Substitutions in a minibinder against a bacterial peroxiredoxin

A glycine flanked on each side by a pair of leucines marked the binding site on this target, a thioredoxin-dependent peroxiredoxin from a Flavobacteriales bacterium. The binder was a helical protein of 93 residues. Nothing was measured: the structures were computed, and each change in binding reflects a model's assessment of that variant's interface.

Target sequence: MNLGDPLPSFTLPDQDWNDLNSDQLLGHPCVLFFYPKDDTPGCVRQACSFRDQFAIFQDKGAEVIGISSDTPEVHRKFQEKYRLPYRLLSDKKGDLRKKFGVEASLLGLLPGRSTFIFDESGKLIHKFRSQLQAEKHIEEAIEALTKPV

Starting binder: NKLEEERKKLLKENKEIWKDEEVRKNLIKIYKENLKEIMEIKDEKMFERKMKGIIKKKGMTEEEFYKTKEGKYLKKYFDFEFKYLEEYEKELQ

Modelled complex:
């Protein structure tokens, strides 16, 4: 995906088995973060960092959404354990991460870690990839939402 | 851009290594047995420390381990991740 590209169309279930359709993300900024797997060290740090900075995203009117291949039930447990205030989507077959071009880790053992920021019209305004620097994804997302454009 | 092209090239090269069933099984075992240590690696110094412990636990020297396909793959993977982030931050400057 390149800057200015439109938000891909999708429908995926969240942690409560409620579908999120991508059209529901239009009208306000959104942050979609892809991570390897619920309740693993790097992913916990990333999810908790988004939680700890959640007020900043709310002040910008931005929705925060986490995406992995875990089931809705696993997402629900992860969300409850760490008190995550945002939706987690189940990309069970990996179709959405393929649409976004989020390739598997070069180690080949885990899905990639990438964050995408869309404006209110659904255009990509920033993307950030780092497999190792989980907390930096939050810094990059906040910076993208605070830049005057 | 240059960085994305380098990433794609490395992914293709690593896919060829990944096709080796024995290497794949050995990498999966190393990863599963050392998940916490591997997931904590953020930079080259930490890579060296964590891998030293992992290799010693396997009963090998670092020289022996990095001669294996598994060792070469892990070294190459982390070297790319360190380079990728370094180049990304340079472009922000």
């Amino acid at each position: 995906m390149n800057l200015g590209d439109p938000l891909p169309s999708f429908t995926l279930p969240d942690q409560d088995w409620n579908d999120l359709n991508s059209d529901q993300l239009l009208g306000h900024p959104c942050v979609l973060f892809f991570y390897p797997k619920d309740d693993t060290p790097g992913c916990v740090r990333q999810a908790c960092s988004f939680r700890d900075q959640f007020a900043i995203f709310q002040d910008k009117g931005a929705e925060v959404i986490g995406i992995s291949s875990d089931t809705p039930e696993v997402h629900r447990k992860f969300q409850e354990k760490y008190r995550l205030p945002y939706r987690l989507l189940s990309d069970k077959k990996g179709d959405l991460r393929k649409k976004f071009g989020v390739e598997a880790s070069l180690l080949g053992l885990l899905p990639g870690r990438s964050t995408f920021i869309f404006d209110e019209s659904g255009k990509l305004i920033h993307k950030f990839r780092s497999q190792l620097q989980a907390e930096k994804h939050i810094e990059e997302a906040i910076e993208a939402l605070t830049k005057p454009v | 851009n240059k960085l994305e092209e380098e990433r794609k090239k490395l992914l293709k090269e690593n896919k060829e290594i990944w096709k080796d069933e024995e290497v794949r099984k050995n990498l999966i075992k190393i990863y599963k047995e050392n998940l916490k240590e591997i997931m904590e690696i953020k930079d080259e110094k930490m890579f060296e420390r964590k891998m030293k412990g992992i290799i010693k636990k396997k009963g090998m020297t670092e020289e022996e381990f990095y001669k294996t396909k598994e060792g070469k793959y892990l070294k190459k993977y982390f070297d790319f991740e360190f380079k990728y982030l370094e180049e990304y931050e340079k472009e922000l400057q």

In the starting model, the binder's helices 1, 2 and 5 surrounded the target's L106–L110 loop, and helix 5 continued along target residues F128 to E140. Each variant was built on the running best and compared with it.

1. E81S appeared to leave predicted affinity far lower. In helix 5, E81 had formed a salt bridge with target R129 and rested against Q131 and L132. The variant could not be placed reliably, perhaps because serine lacks both the charge and the reach for those contacts.

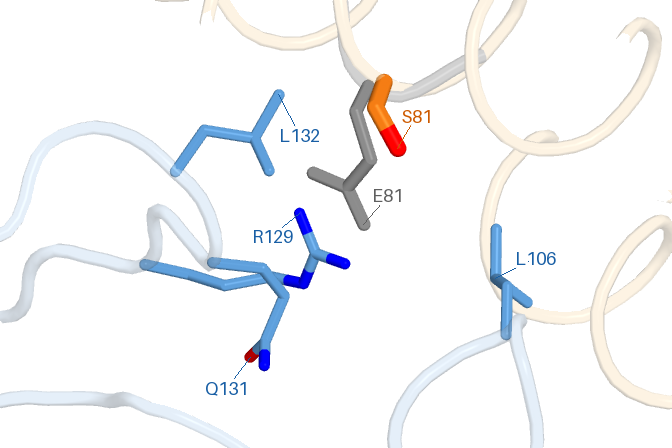
E81S overlaid on the earlier pose near target R129, Q131 and L132, with the old side chain gray, the new one orange and target residues blue. Each close-up shows one of several predicted models, with close polar atoms joined by dashes; a bond that most other predictions lack is treated as absent in the text.

2. Once F82N+E89N was introduced, the modelled interaction weakened sharply. Both positions lay in helix 5, where F82 had covered target L132 and E89 had paired with target K136. Asparagine supplies neither a greasy surface nor a charge, but with no dependable pose, the blame could not be divided.

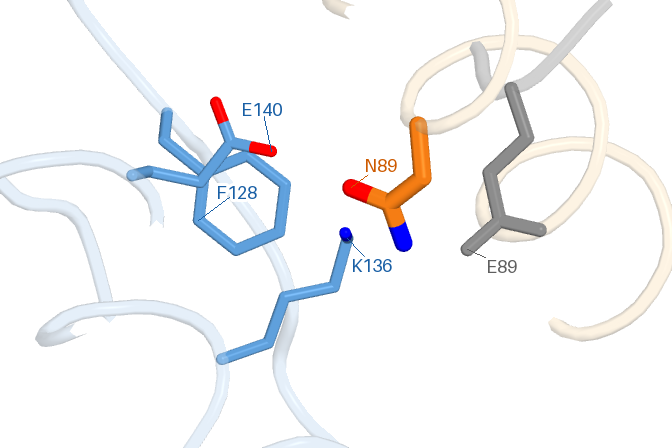
E89N overlaid on the earlier pose near target F128, K136 and E140.

3. Introducing K36F+M39F greatly lowered predicted binding. In helix 2, K36 had grazed target P41, while M39 had lain against P41 and L110. The model found no convincing arrangement. Rigid rings may have fitted poorly where flexible chains had been, though either substitution could have been responsible.

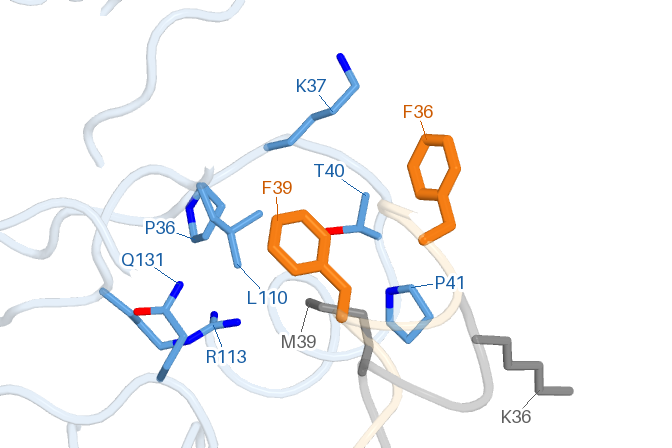
K36F+M39F near target T40, P41 and L110.

4. Relative to the running best, N14Y+E89R seemed to strongly disfavor the modelled complex. N14, in helix 1, had only brushed target L106, and E89 had bridged to target K136. The variant's placement was uncertain. Added bulk beside the loop and a positive charge facing lysine were both plausible causes.

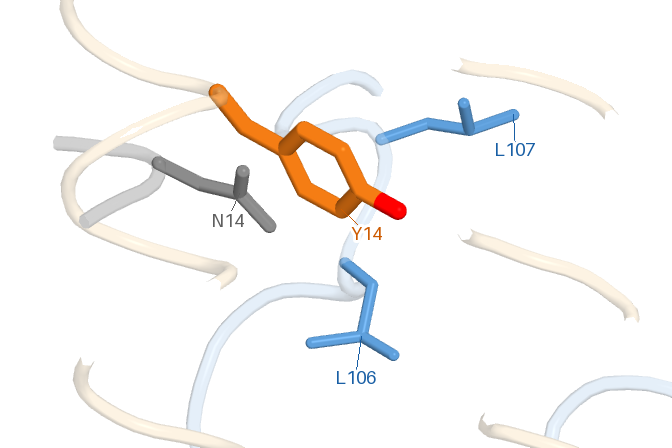
N14Y near target L106 and L107.

5. Given K32W, the model expected much improved binding. K32, in helix 2, had made no lasting contact, whereas tryptophan reached target K37, T40 and L110, its broad ring probably covering unused surface. Binder R24 and L27 also gained target L109, and L35 gained P41, while Y31 lost L109 and M39 lost L110. This variant became the running best.

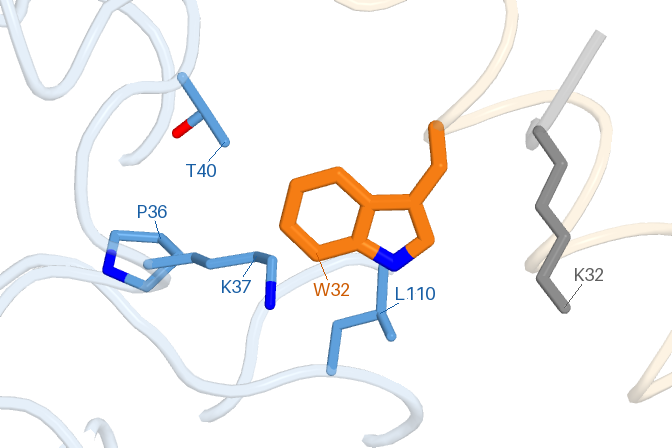
K32W near target P36, K37, T40 and L110.

6. With M39I included, the binder was predicted to fall far short of the running best. M39, in helix 2, had by now settled against target G42 and L132. Isoleucine gave no trustworthy pose despite being similarly hydrophobic, suggesting that this spot suited a long, unbranched chain.

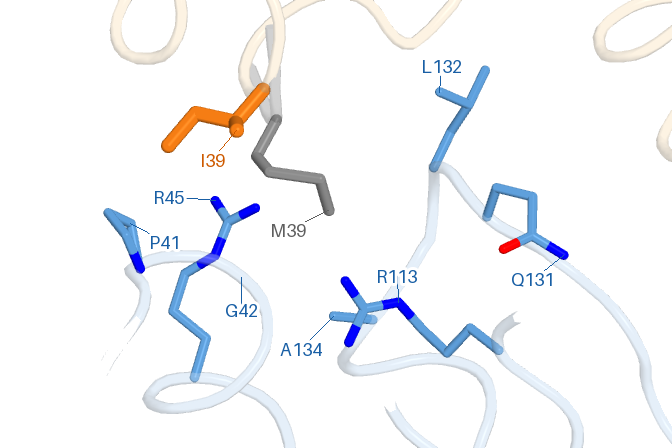
M39I near target G42, R45 and L132.

7. L10M seemed to leave predicted affinity much lower. L10, in helix 1, had leaned on target L107, and the variant could not be positioned with confidence. Leucine's compact shape may have mattered, but the contacts did not explain so large a loss.

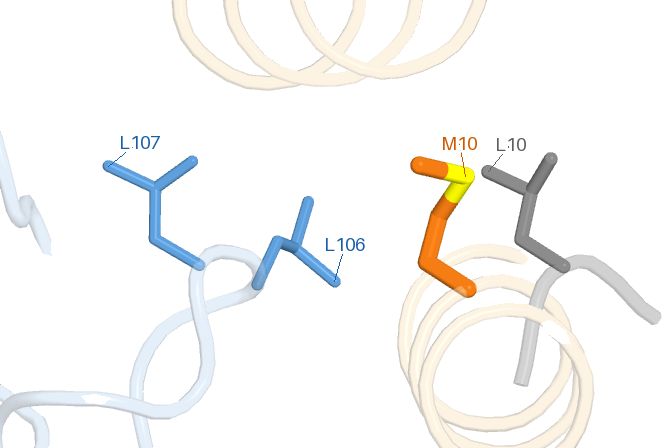
L10M near target L106 and L107.

8. Once F78Y was introduced, the computed interaction became far weaker. This helix 5 ring touched target L132 both before and after. Elsewhere, binder W32 lost target L110, and R24 and L27 lost L109, while W18 gained L107 and I28 gained L109. Binder E4 also approached the like-charged target E103. The added hydroxyl may have been unwelcome beside leucine and shifted the fit.

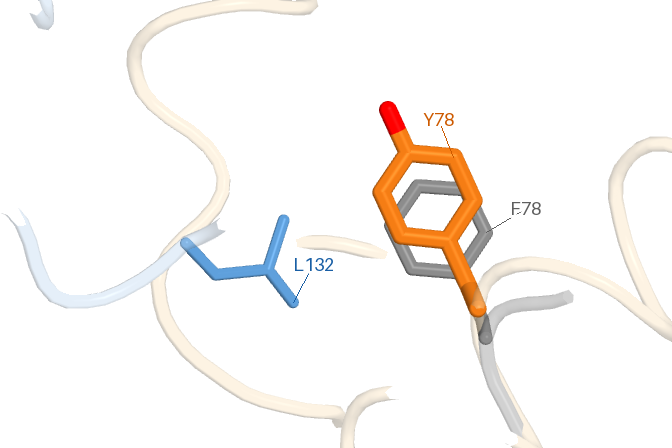
F78Y beside target L132.

9. Introducing Y88H lowered expected binding drastically. Y88, in helix 5, had lain against target F128 and hydrogen-bonded to target E140. No credible pose emerged, possibly because the shorter histidine could not provide both the aromatic surface and the distant hydrogen bond.

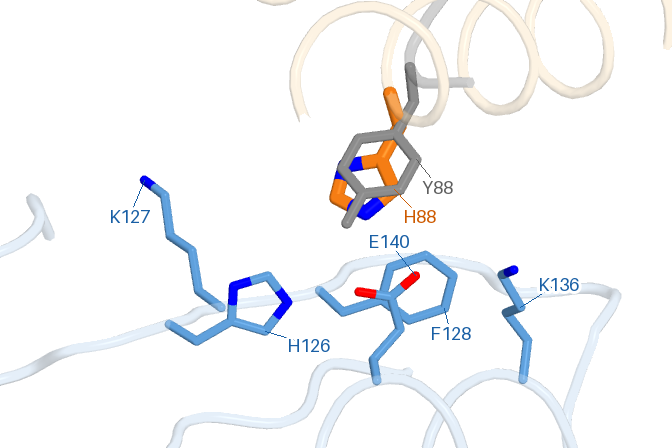
Y88H near target H126, F128 and E140.

10. Compared with the running best, E89R alone seemed to heavily disfavor the predicted complex, leaving its arrangement unresolved. E89, in helix 5, had been only marginally in contact with target K136 at this stage. Repulsion between arginine and that lysine was therefore a likelier cause than the lost contact, and it may also have contributed in variant 4.

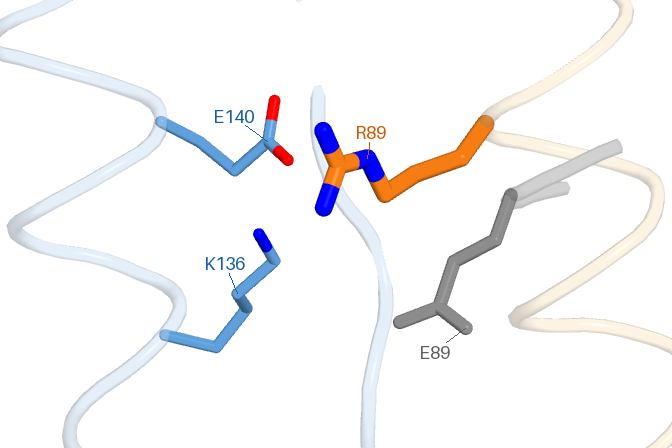
E89R near target K136 and E140.

11. For R24K+Y77F, the model expected improved binding. In helix 2, K24 kept the arginine's contact with target L109. In helix 5, F77 gave up a hydrogen bond to target S105, retained L106 and L107, and added Q131 and L132. Binder E81 gained a hydrogen bond to the backbone of target Q131. A nonpolar ring may have sat better among the leucines, but neither substitution was tested alone. Both were carried forward.

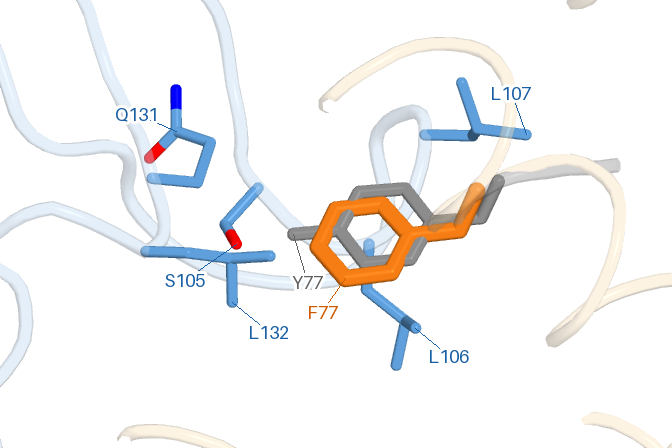
Y77F near target S105, L106, L107, Q131 and L132.

12. Carrying L11H+K42M, the binder was predicted to underperform the running best by a wide margin. L11, in helix 1, had contacted target L107, and K42, in a loop, had rested on target Q133. The pose became unreliable. A polar histidine against leucine was a plausible cost, though it could not be separated from the lysine's replacement.

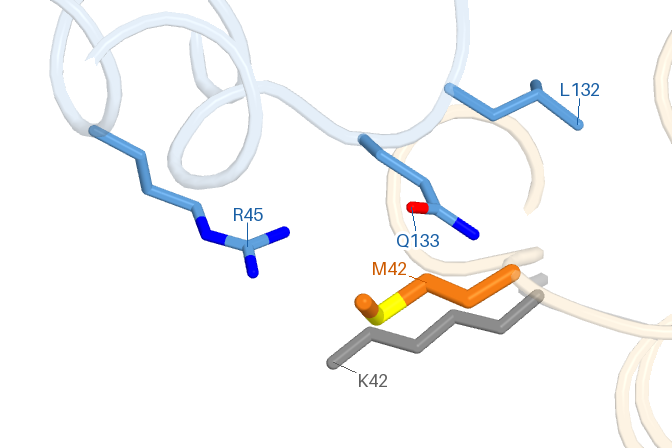
K42M near target R45, L132 and Q133.

13. L35Q appeared to leave predicted affinity higher. In helix 2, glutamine maintained the leucine's contact with target P41, and nearby W32 gained target P36. The substitution may have let the tryptophan settle more fully, although the contacts did not show how. This variant became the running best.

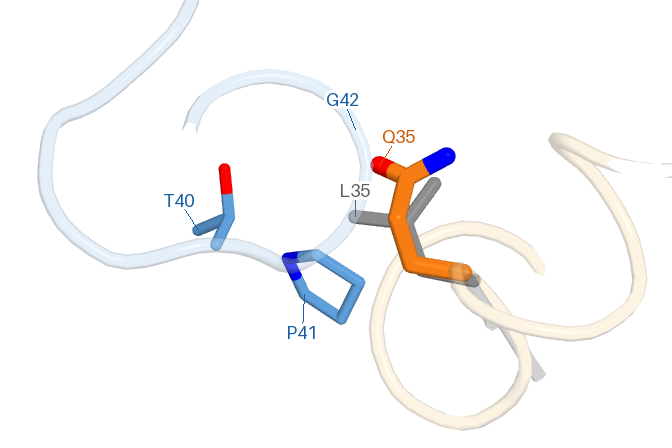
L35Q near target T40, P41 and G42.

14. Once N14G was introduced, the modelled interaction persisted essentially unaltered. Position 14, in helix 1, lost its faint contact with target L107, while target L109 gained binder I28 and lost Y73. The asparagine apparently contributed little, and the running best was kept.

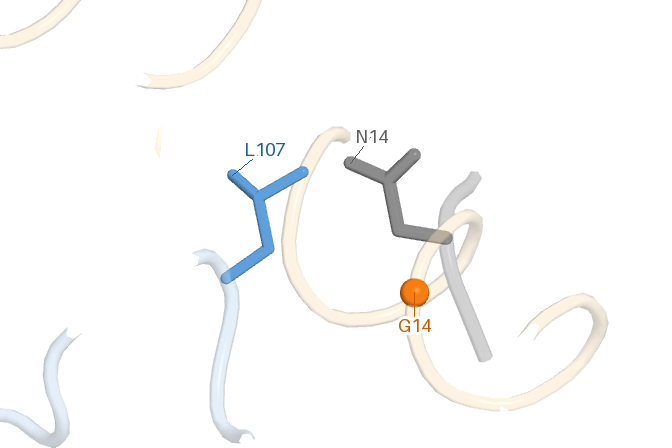
N14G near target L107.

15. Introducing K58L+K75R left predicted binding about the same, and the pair was not adopted. Neither position, in helices 3 and 5 respectively, engaged the target consistently before or after. Binder E89 lost its salt bridge with target K136, suggesting that this bridge was dispensable.

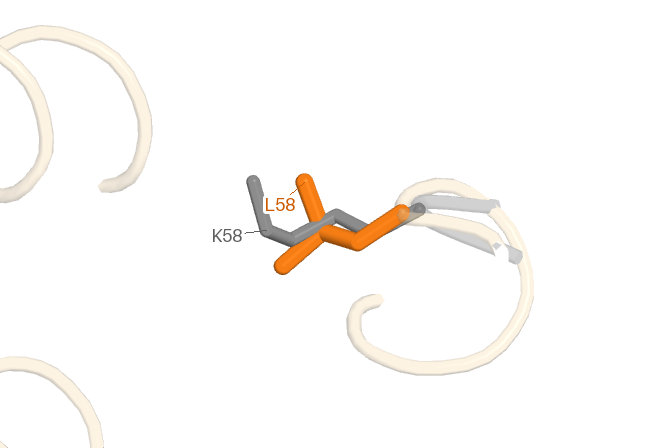
K58L, with no target residue close enough to be drawn.

16. Relative to the running best, R7K seemed to leave the modelled complex about as favorable, and it was not carried forward. In helix 1, lysine reproduced the arginine's salt bridge with target E103, so either positive side chain appeared to serve.

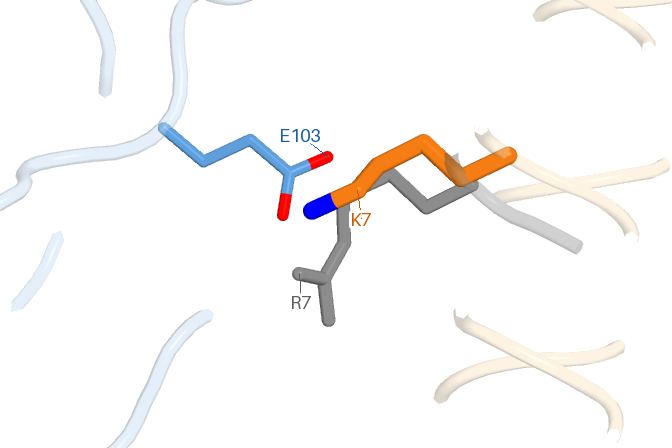
R7K beside target E103.

The best design overall was variant 13, which combined R24K+K32W+L35Q+Y77F. It had a confidently modelled interface and was predicted to bind far better than the starting design.

Final binder: NKLEEERKKLLKENKEIWKDEEVKKNLIKIYWENQKEIMEIKDEKMFERKMKGIIKKKGMTEEEFYKTKEGKYLKKFFDFEFKYLEEYEKELQ

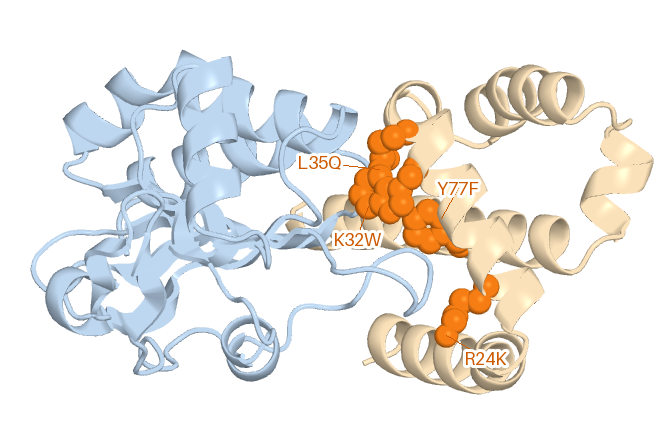
The final complex, with the target pale blue, the binder pale orange and side chains that differ from the start as orange spheres.

Against this target, the predictions favored a largely hydrophobic enclosure of the L106–L110 loop, involving binder L11, W18, L27, I28, Y31, Y73 and F77, with Y73 also hydrogen-bonding to the loop's backbone. The largest gain came from tryptophan at position 32, which ultimately spanned target P36, K37, T40 and L110. Beside it, glutamine was preferred to leucine at position 35. Around target L132, the model favored methionine at binder position 39 and phenylalanine at 78.

Helix 5 also supplied favored polar partners: glutamate at 81 for target R129 and Q131, and tyrosine at 88, lying on target F128 and hydrogen-bonding to H126 and E140. Position 7 accepted either arginine or lysine opposite target E103, and position 14 tolerated glycine. The predictions argued against shortening residue 81 or 88 and against arginine at 89, facing target K136. They also penalized seemingly mild exchanges at hydrophobic contacts, namely L10M, M39I and F78Y, where shape and polarity appeared to matter closely.